# Fitting an antibody to a helical patch with a charged rim

A binder for this site on the anaerobic benzoate catabolism transcriptional regulator faces a mixed surface. Oily side chains on the helices sit beside lysines, an arginine and acidic residues. Covering the oily groups is generally favorable, but burying a charge without a partner is costly.

Target sequence: MSPESRRSNFKKLRKQLNVSQRKVSIDLGVSENHIRNIESGRGNPDIKLLFKMAMYYRKTAEELFPDLVEEAMSQTKLKIG

Starting antibody Fv: VH: QVQLQESGPGLVKPSETLSLTCTVSGFSLSGARWHWVRQAPGKGLEWLGVIFSSDLTLYNTPFTSRLTISVDTSKNQFSLKLSSVTAADTAVYYCARLRSNGDFHWGQGTLVTVSS VL: EIVLTQSPDFQSVTPKEKVTITCRASQSVGELLHWYQQKPDQSPKLLIKHATELESGIPSRFSGSGSGTDFTLTINSLEAEDAATYYCQQLFDLPFTFGQGTKLEIK

Predicted complex (target, then binder):
């Protein structure tokens, strides 16, 4: 089962900003399909797009992508304790 | 209240490694994005890089071969290492936390002079 | 990378005058631009966030305007304590970049 439920509620965030996925894709300079896949959990942003989305939605990366943060921290943090 | 405090040697010899530590109080490192920014005397601000998690980093292009940013969550510290320094690396170094509005909460800054 | 060009580089101003500082981005950054004030030997202090939003605790004589590529910081009645260097910063894309700064001095 995909960890899609661990991503932020992007529909709520877009509603608060009064934007569509199309508008987000135009503003961030990526395809609408890529935005749709990222927001649903079927795709992942690269680190640069992750920060652009964080600034766009005015959230931390941890708030938007808790699944990616947990995955990165789990693989790395096990080395230090 | 969140506070950031830079520490490290104020004088570094050319060709050696500049090493700084930012000690964070009042906030956990795991919940935010941690940045280094510098300012040469009489010059503007230059973003160096960010660490998002222990291994997830992004460095400004001129520094990709010389810069390492790391984190020690047990001490609530993150660090900067800049190798092969020259006089051009003389600057005030700030650690900073990027808040969710996208603004920086800055440390107090520490001057590092590169001189023989 | 996105270059921010401020104007002027330096301005000597009389108290109570209106001061305007501009920041031009090499490409659109939308509203993702902050203004900072920096006094000697201090870290930068946030004044305006997202082009137009006054930060809590900042006097109302400061205001920001603009979007896209052209931005303005305005000080409507300059006070002696406003002598400082002012920087714009874009948040649109990494690397984050800053304008070269505008130094204000009091006559």
């Amino acid at each position: 089962m995909s960890p899609e439920s661990r991503r932020s509620n992007f529909k709520k965030l877009r509603k608060q900003l009064n934007v569509s996925q199309r508008k987000v894709s135009i503003d961030l300079g990526v395809s609408e399909n890529h935005i749709r896949n990222i927001e649903s959990g079927r795709g992942n942003p690269d680190i640069k797009l992750l920060f652009k989305m964080a600034m766009y939605y005015r959230k931390t990366a941890e708030e938007l992508f808790p699944d990616l943060v947990e995955e990165a921290m789990s693989q790395t943090k096990l080395k230090i304790g | 209240q969140v506070q950031l405090q830079e520490s490290g040697p104020g004088l570094v010899k050319p060709s050696e490694t500049l090493s700084l530590t930012c000690t964070v109080s009042g906030f956990s490192l795991s919940g935010a994005r941690w940045h280094w920014v510098r300012q040469a005397p009489g010059k503007g601000l230059e973003w160096l890089g960010v660490i998002f998690s222990s291994d997830l980093t992004l460095y400004n292009t001129p520094f990709t071969s010389r810069l390492t940013i790391s984190v020690d969550t047990s001490k609530n510290q993150f660090s900067l290492k800049l190798s092969s320094v020259t006089a051009a690396d003389t600057a005030v170094y700030y650690c900073a936390r990027l808040r969710s509005n996208g603004d920086f909460h800055w440390g107090q800054g520490t001057l590092v002079t590169v001189s023989s | 990378e996105i270059v921010l060009t401020q104007s002027p580089d330096f301005q000597s101003v009389t108290p109570k005058e209106k001061v305007t500082i501009t920041c031009r981005a090499s490409q659109s950054v939308g509203e993702l631009l902050h203004w900072y004030q920096q006094k000697p030997d201090q870290s930068p202090k946030l004044l305006i966030k997202h082009a137009t939003e006054l930060e809590s605790g900042i006097p109302s004589r400061f205001s920001g305007s603009g979007s896209g590529t052209d931005f303005t910081l305005t000080i409507n009645s300059l006070e002696a304590e406003d002598a400082a260097t002012y920087y714009c910063q874009q948040l649109f894309d990494l690397p984050f970049t800053f304008g070269q700064g505008t130094k204000l001095e009091i006559k």

All structures and binding outcomes here come from computation, with nothing measured. H: and L: mark the antibody's heavy and light chains, unprefixed residues belong to the target, and numbering is sequential along each chain.

## The CDR1 loops and their neighbors

In round 1, H:S30R makes predicted binding stronger than in the starting design. The CDR-H1 serine only grazes M73, while arginine rests against it, so extra reach probably helps. Although H:F52 loses its contact with A61, this variant becomes the current lead.

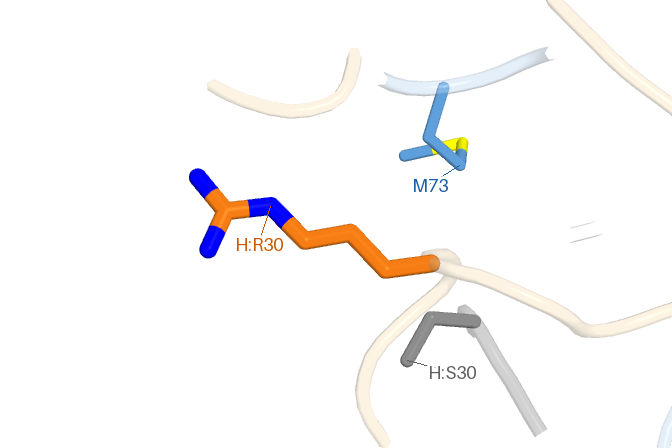
H:S30R beside M73, with the old side chain in gray, the new one in orange and the target in blue. The close-ups each come from a single predicted structure, whose polar contacts are dashed; the discussion ignores those that don't recur across predictions.

Round 2 pairs H:R33K in CDR-H1 with H:L56D in CDR-H2, and the predicted effect is that binding gets far weaker. In the lead, H:R33 forms a salt bridge with E62 and H:L56 lies against I47. The variant cannot be placed reliably and is dropped. A carboxylate beside oily I47 is a plausible problem, but either swap could be responsible.

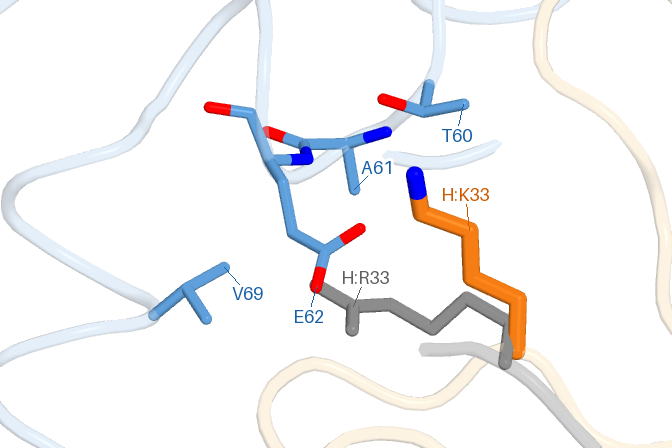
H:R33K overlaid on the earlier design's pose, near T60, A61, E62 and V69.

Round 3's L:G30L variant looks like a better binder than the current lead in the predictions. Glycine makes no lasting contact from this CDR-L1 position, whereas leucine reaches D27 and Y56, presumably burying more surface. The swap is kept.

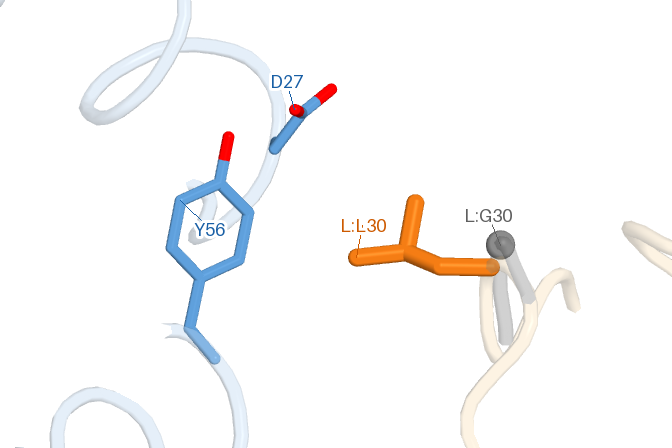
L:G30L beside D27 and Y56.

In round 4, H:R33F leaves predicted binding about the same. The salt bridge to E62 gives way to ring packing against F51, which also gains contact with L:F96 but loses H:A32 and H:V50. These trades may cancel, and the lead retains arginine.

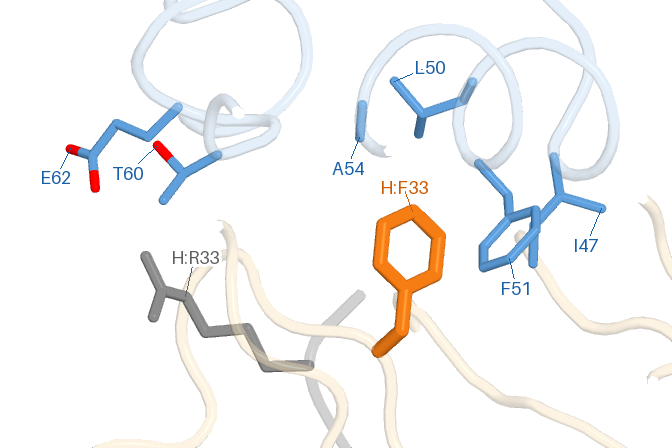
H:R33F among L50, F51, A54 and E62.

## CDR-L3 and the heavy-chain loops

Round 5 combines H:R30K with L:F92W, and binding is expected to get far weaker. Lysine settles against M73, which the arginine only brushes in this comparison. In CDR-L3, the larger ring leaves K52 for D27, L28 and Y56. The antibody shifts, losing the H:R33 bridge to E62 and heavy-chain contacts with F51 and M55. Tryptophan's bulk may drive the shift, though the pairing leaves that uncertain. Neither swap is kept.

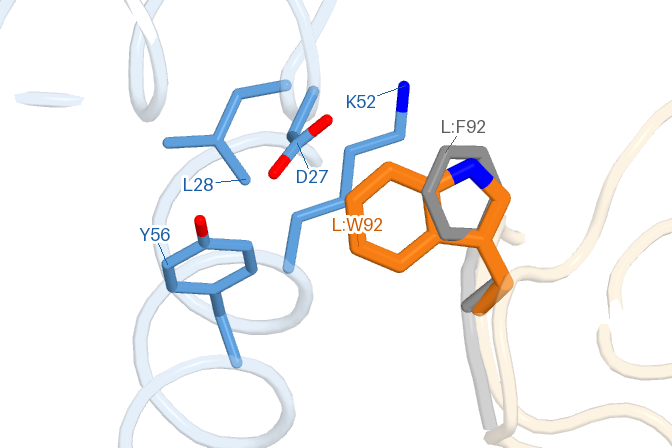
L:F92W with D27, L28, K52 and Y56.

Round 6's variant, H:S54D with L:D93F, looks like a far worse binder in the modelling. In the lead, H:S54 skims T76, while L:D93 pairs with K48 and rests against K52. No dependable arrangement emerges for the variant, which is set aside. Taking an acid away from these lysines could hurt, as could adding one near T76.

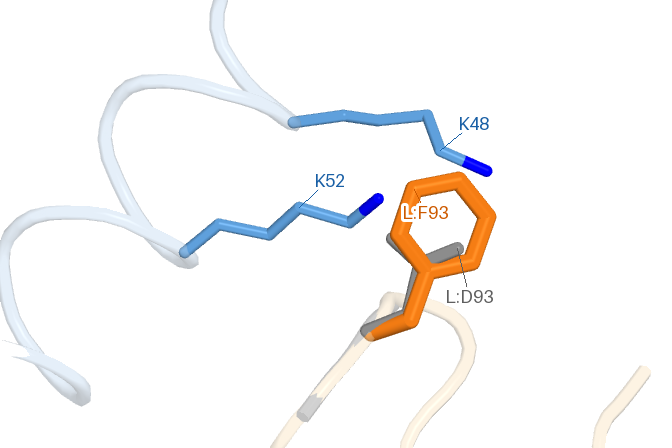
L:D93F overlaid on the earlier design's pose, near K48 and K52.

In round 7, H:R33F together with L:F96L makes predicted binding stronger. H:F33 exchanges the E62 bridge for packing against L50 and F51, and L:L96 fits against F51 where the old ring made only glancing contact. L:E31 also gains a salt bridge to R58. Since H:R33F alone was neutral, the leucine appears to matter, either by itself or by making room around F51. Both swaps enter the lead.

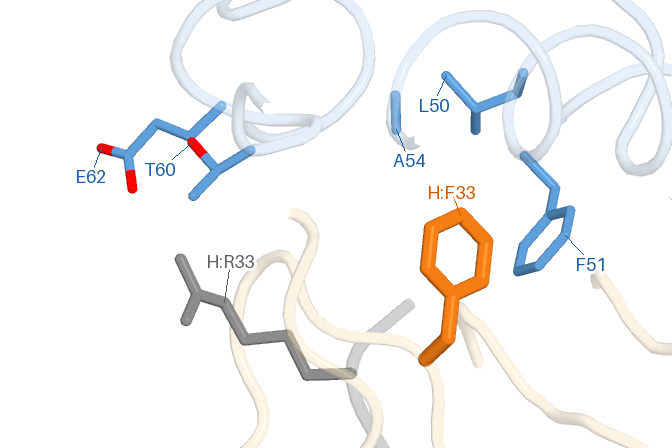
H:R33F near L50, F51, A54 and E62.

## Along CDR-H2

The expected effect of H:F52L in round 8 is that binding gets neither stronger nor weaker. Leucine holds the ring's contacts with L50 and A61 but lets go of V69, while H:F33 picks up A61. An aromatic ring seems optional here, and the lead is unchanged.

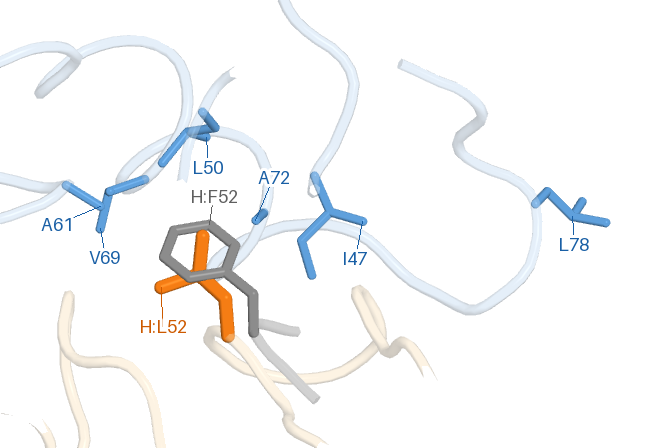
H:F52L among I47, L50, A61 and V69.

Round 9's H:L56I variant is modelled as neither a better nor a worse binder than the current lead. Both isomers lie against I47, which may explain the tie, although H:L58 slips off that residue. Leucine stays.

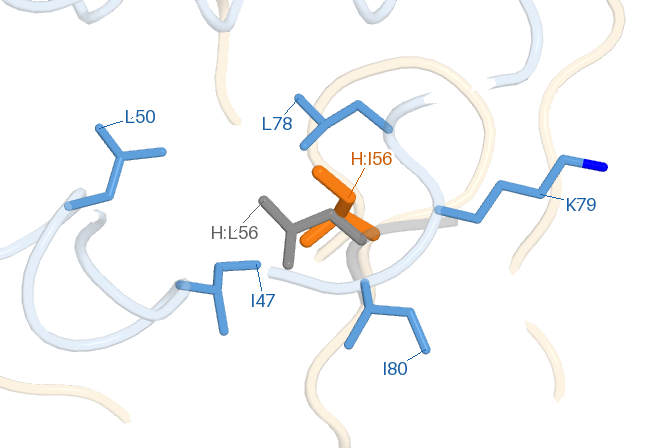
H:L56I near I47 and L50.

## The light chain at the rim

In round 10, L:L30N with L:H50Q makes computed binding weaker. Asparagine gives up leucine's hold on D27 and Y56. In CDR-L2, glutamine preserves histidine's hydrogen bond to R58 but loses its packing there. Round 3 suggests that the missing leucine contributes, though the costs cannot be separated. Both swaps are discarded.

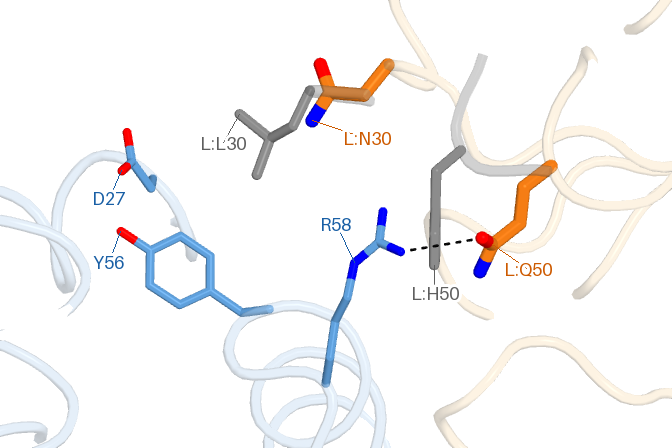
L:L30N and L:H50Q with D27, Y56 and R58.

Round 11 brings L:D93M, and the expected effect on binding is roughly nil. Methionine loses the salt bridge to K48 but still lies along K52. That bridge therefore seems dispensable, and its loss alone is unlikely to explain round 6. The lead keeps aspartate.

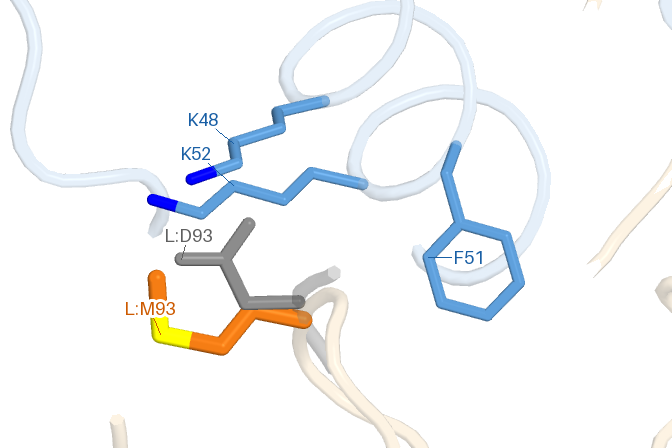
L:D93M with K48, F51 and K52.

## CDR-H2 and the target's C-terminal stretch

Round 12's variant, H:F52L with H:D55G, looks like a better binder than the current lead by prediction. Leucine sits more loosely than the ring did against L50 and A61, and glycine grazes T76 where aspartate grazed Q75. The gains are next door: H:S54 forms a backbone hydrogen bond to T76, and H:L56 moves from I47 to A72.

Because H:F52L alone was neutral, glycine's flexibility may be letting the loop resettle, perhaps helped by the smaller leucine. Both swaps carry forward, despite a lost salt bridge between H:R30 and E62.

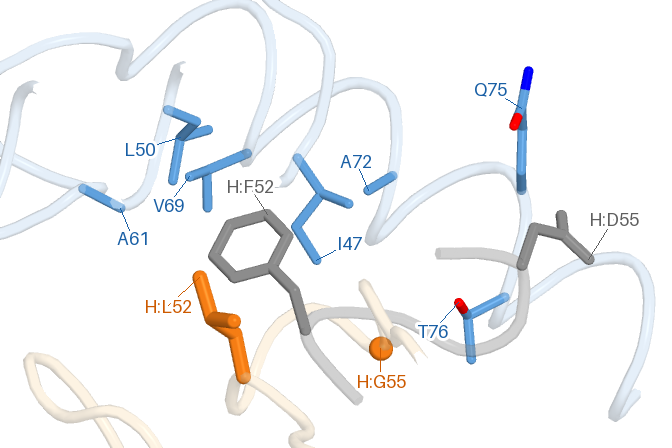
H:F52L and H:D55G with L50, A61, A72, Q75 and T76.

## CDR-H3 beside the target's loop

In round 13, H:R99A with H:S100Q makes no real difference to predicted binding. Alanine, like arginine, hardly reaches M55. Glutamine keeps serine's contacts with R58 and K59 and adds T60, but lacks the hydrogen bond to the K59 backbone. This may be an even exchange, and neither swap is adopted.

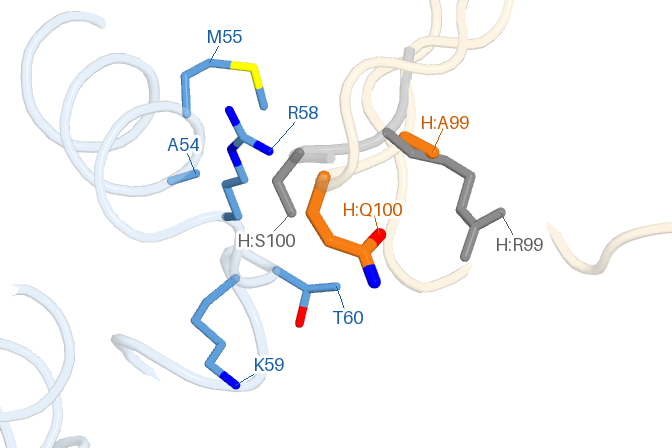
H:R99A and H:S100Q near M55, R58, K59 and T60.

The predicted result of H:R99S in round 14 is much the same binding. Serine also only skims M55, and nearby contacts are both gained and lost. Position H:99 seems to contribute little directly, and the lead stays as it is.

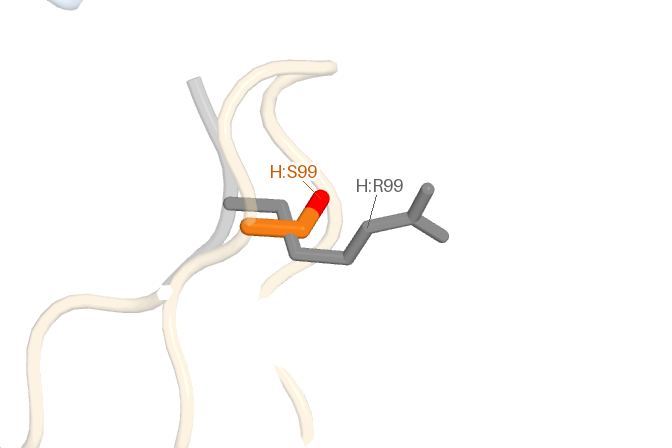
H:R99S, with no target residue close enough to be drawn.

## Around F51 and M55

Round 15's L:L96G variant is predicted to be a worse binder than the current lead. Glycine has no side chain to replace leucine against F51, probably leaving a gap. L:L91 picks up F51 and salt bridges form at the rim, but hydrogen bonds to E62, T76 and K59 disappear. Leucine is retained.

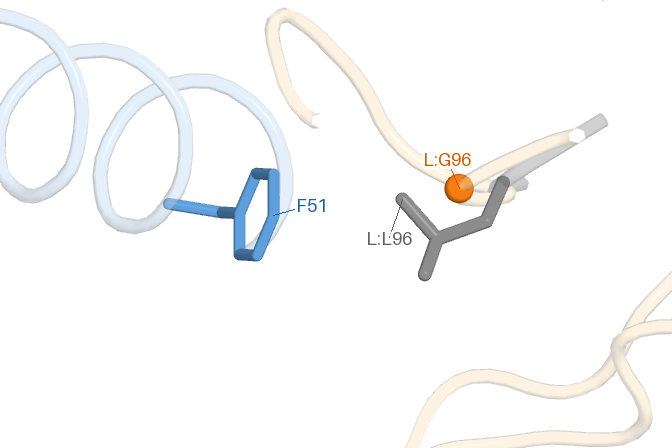
L:L96G beside F51.

In round 16, H:L98I makes modelled binding weaker. This CDR-H3 leucine presses against both F51 and M55, while isoleucine merely brushes M55. The two are similarly oily, so branching closer to the backbone probably spoils the fit. The swap is dropped.

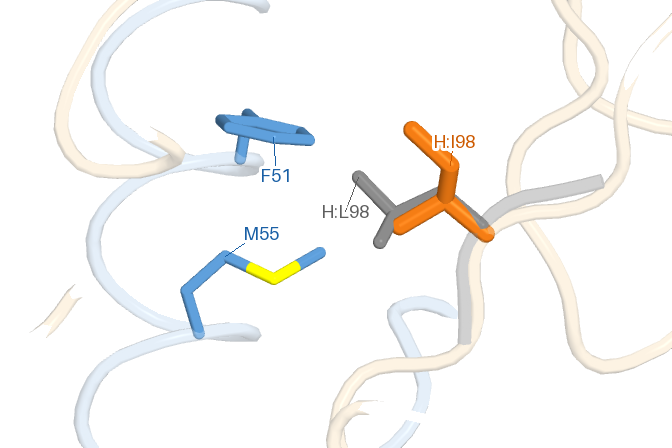
H:L98I with F51 and M55.

Round 17 joins L:F92L to L:L94W, and binding is predicted to get far weaker. Leucine loosens the ring's grip on L28 and K52. Tryptophan leans on K48, but without the backbone hydrogen bond to it or the F51 contact that L:L94 supplied. Heavy-chain contacts with L50, E62 and T76 go too, suggesting a broad disturbance that either swap could cause. The lead stands.

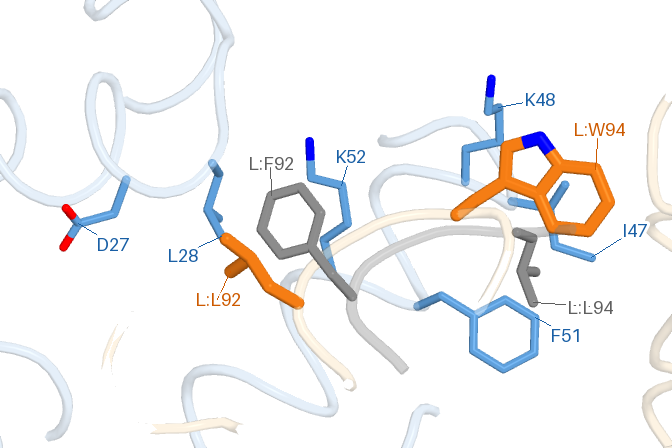
L:F92L and L:L94W among L28, K48, F51 and K52.

## What this surface asks of a binder

The best design in the series is the round 12 variant, carrying H:S30R, H:R33F, H:F52L, H:D55G, L:G30L and L:F96L. It is predicted to bind far better than the start, with a confidently modelled interface.

Its sequence: VH: QVQLQESGPGLVKPSETLSLTCTVSGFSLRGAFWHWVRQAPGKGLEWLGVILSSGLTLYNTPFTSRLTISVDTSKNQFSLKLSSVTAADTAVYYCARLRSNGDFHWGQGTLVTVSS VL: EIVLTQSPDFQSVTPKEKVTITCRASQSVLELLHWYQQKPDQSPKLLIKHATELESGIPSRFSGSGSGTDFTLTINSLEAEDAATYYCQQLFDLPLTFGQGTKLEIK

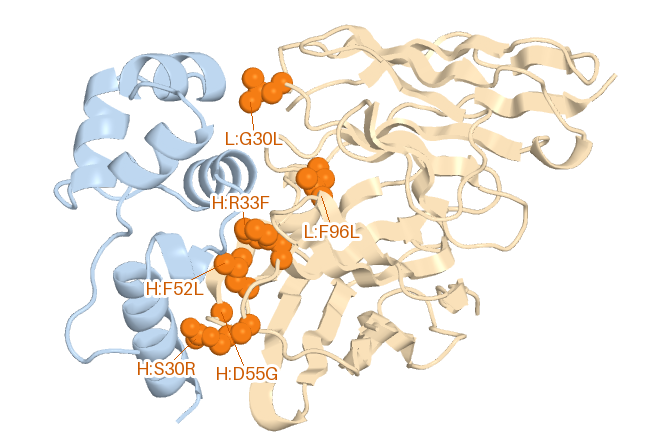
The whole final complex, with the target in pale blue, the binder in pale orange and side chains that differ from the start as orange spheres.

The predictions favor a closely fitted oily center around F51 and M55, with leucines at H:98, L:94 and L:96, and phenylalanine at H:33 when L:L96 accompanies it. Farther out, they favor leucine at L:30 against D27 and Y56, and the reach of arginine at H:30. In CDR-H2, they prefer glycine at H:55 alongside leucine at H:52, with the loop meeting A72 and T76.

At the rim, L:F92 covers L28 and K52, L:E31 and L:H50 partner R58, and L:D93 meets the lysines, although methionine does about as well there. H:99 and H:100 also tolerate the changes tried.

The predictions discourage removing the side chain at L:96 or moving the branch point at H:98. On the less certain evidence of paired swaps, they also argue against tryptophan at L:92 or L:94, phenylalanine at L:93, a small polar residue at L:30, and new acids at H:54 or H:56.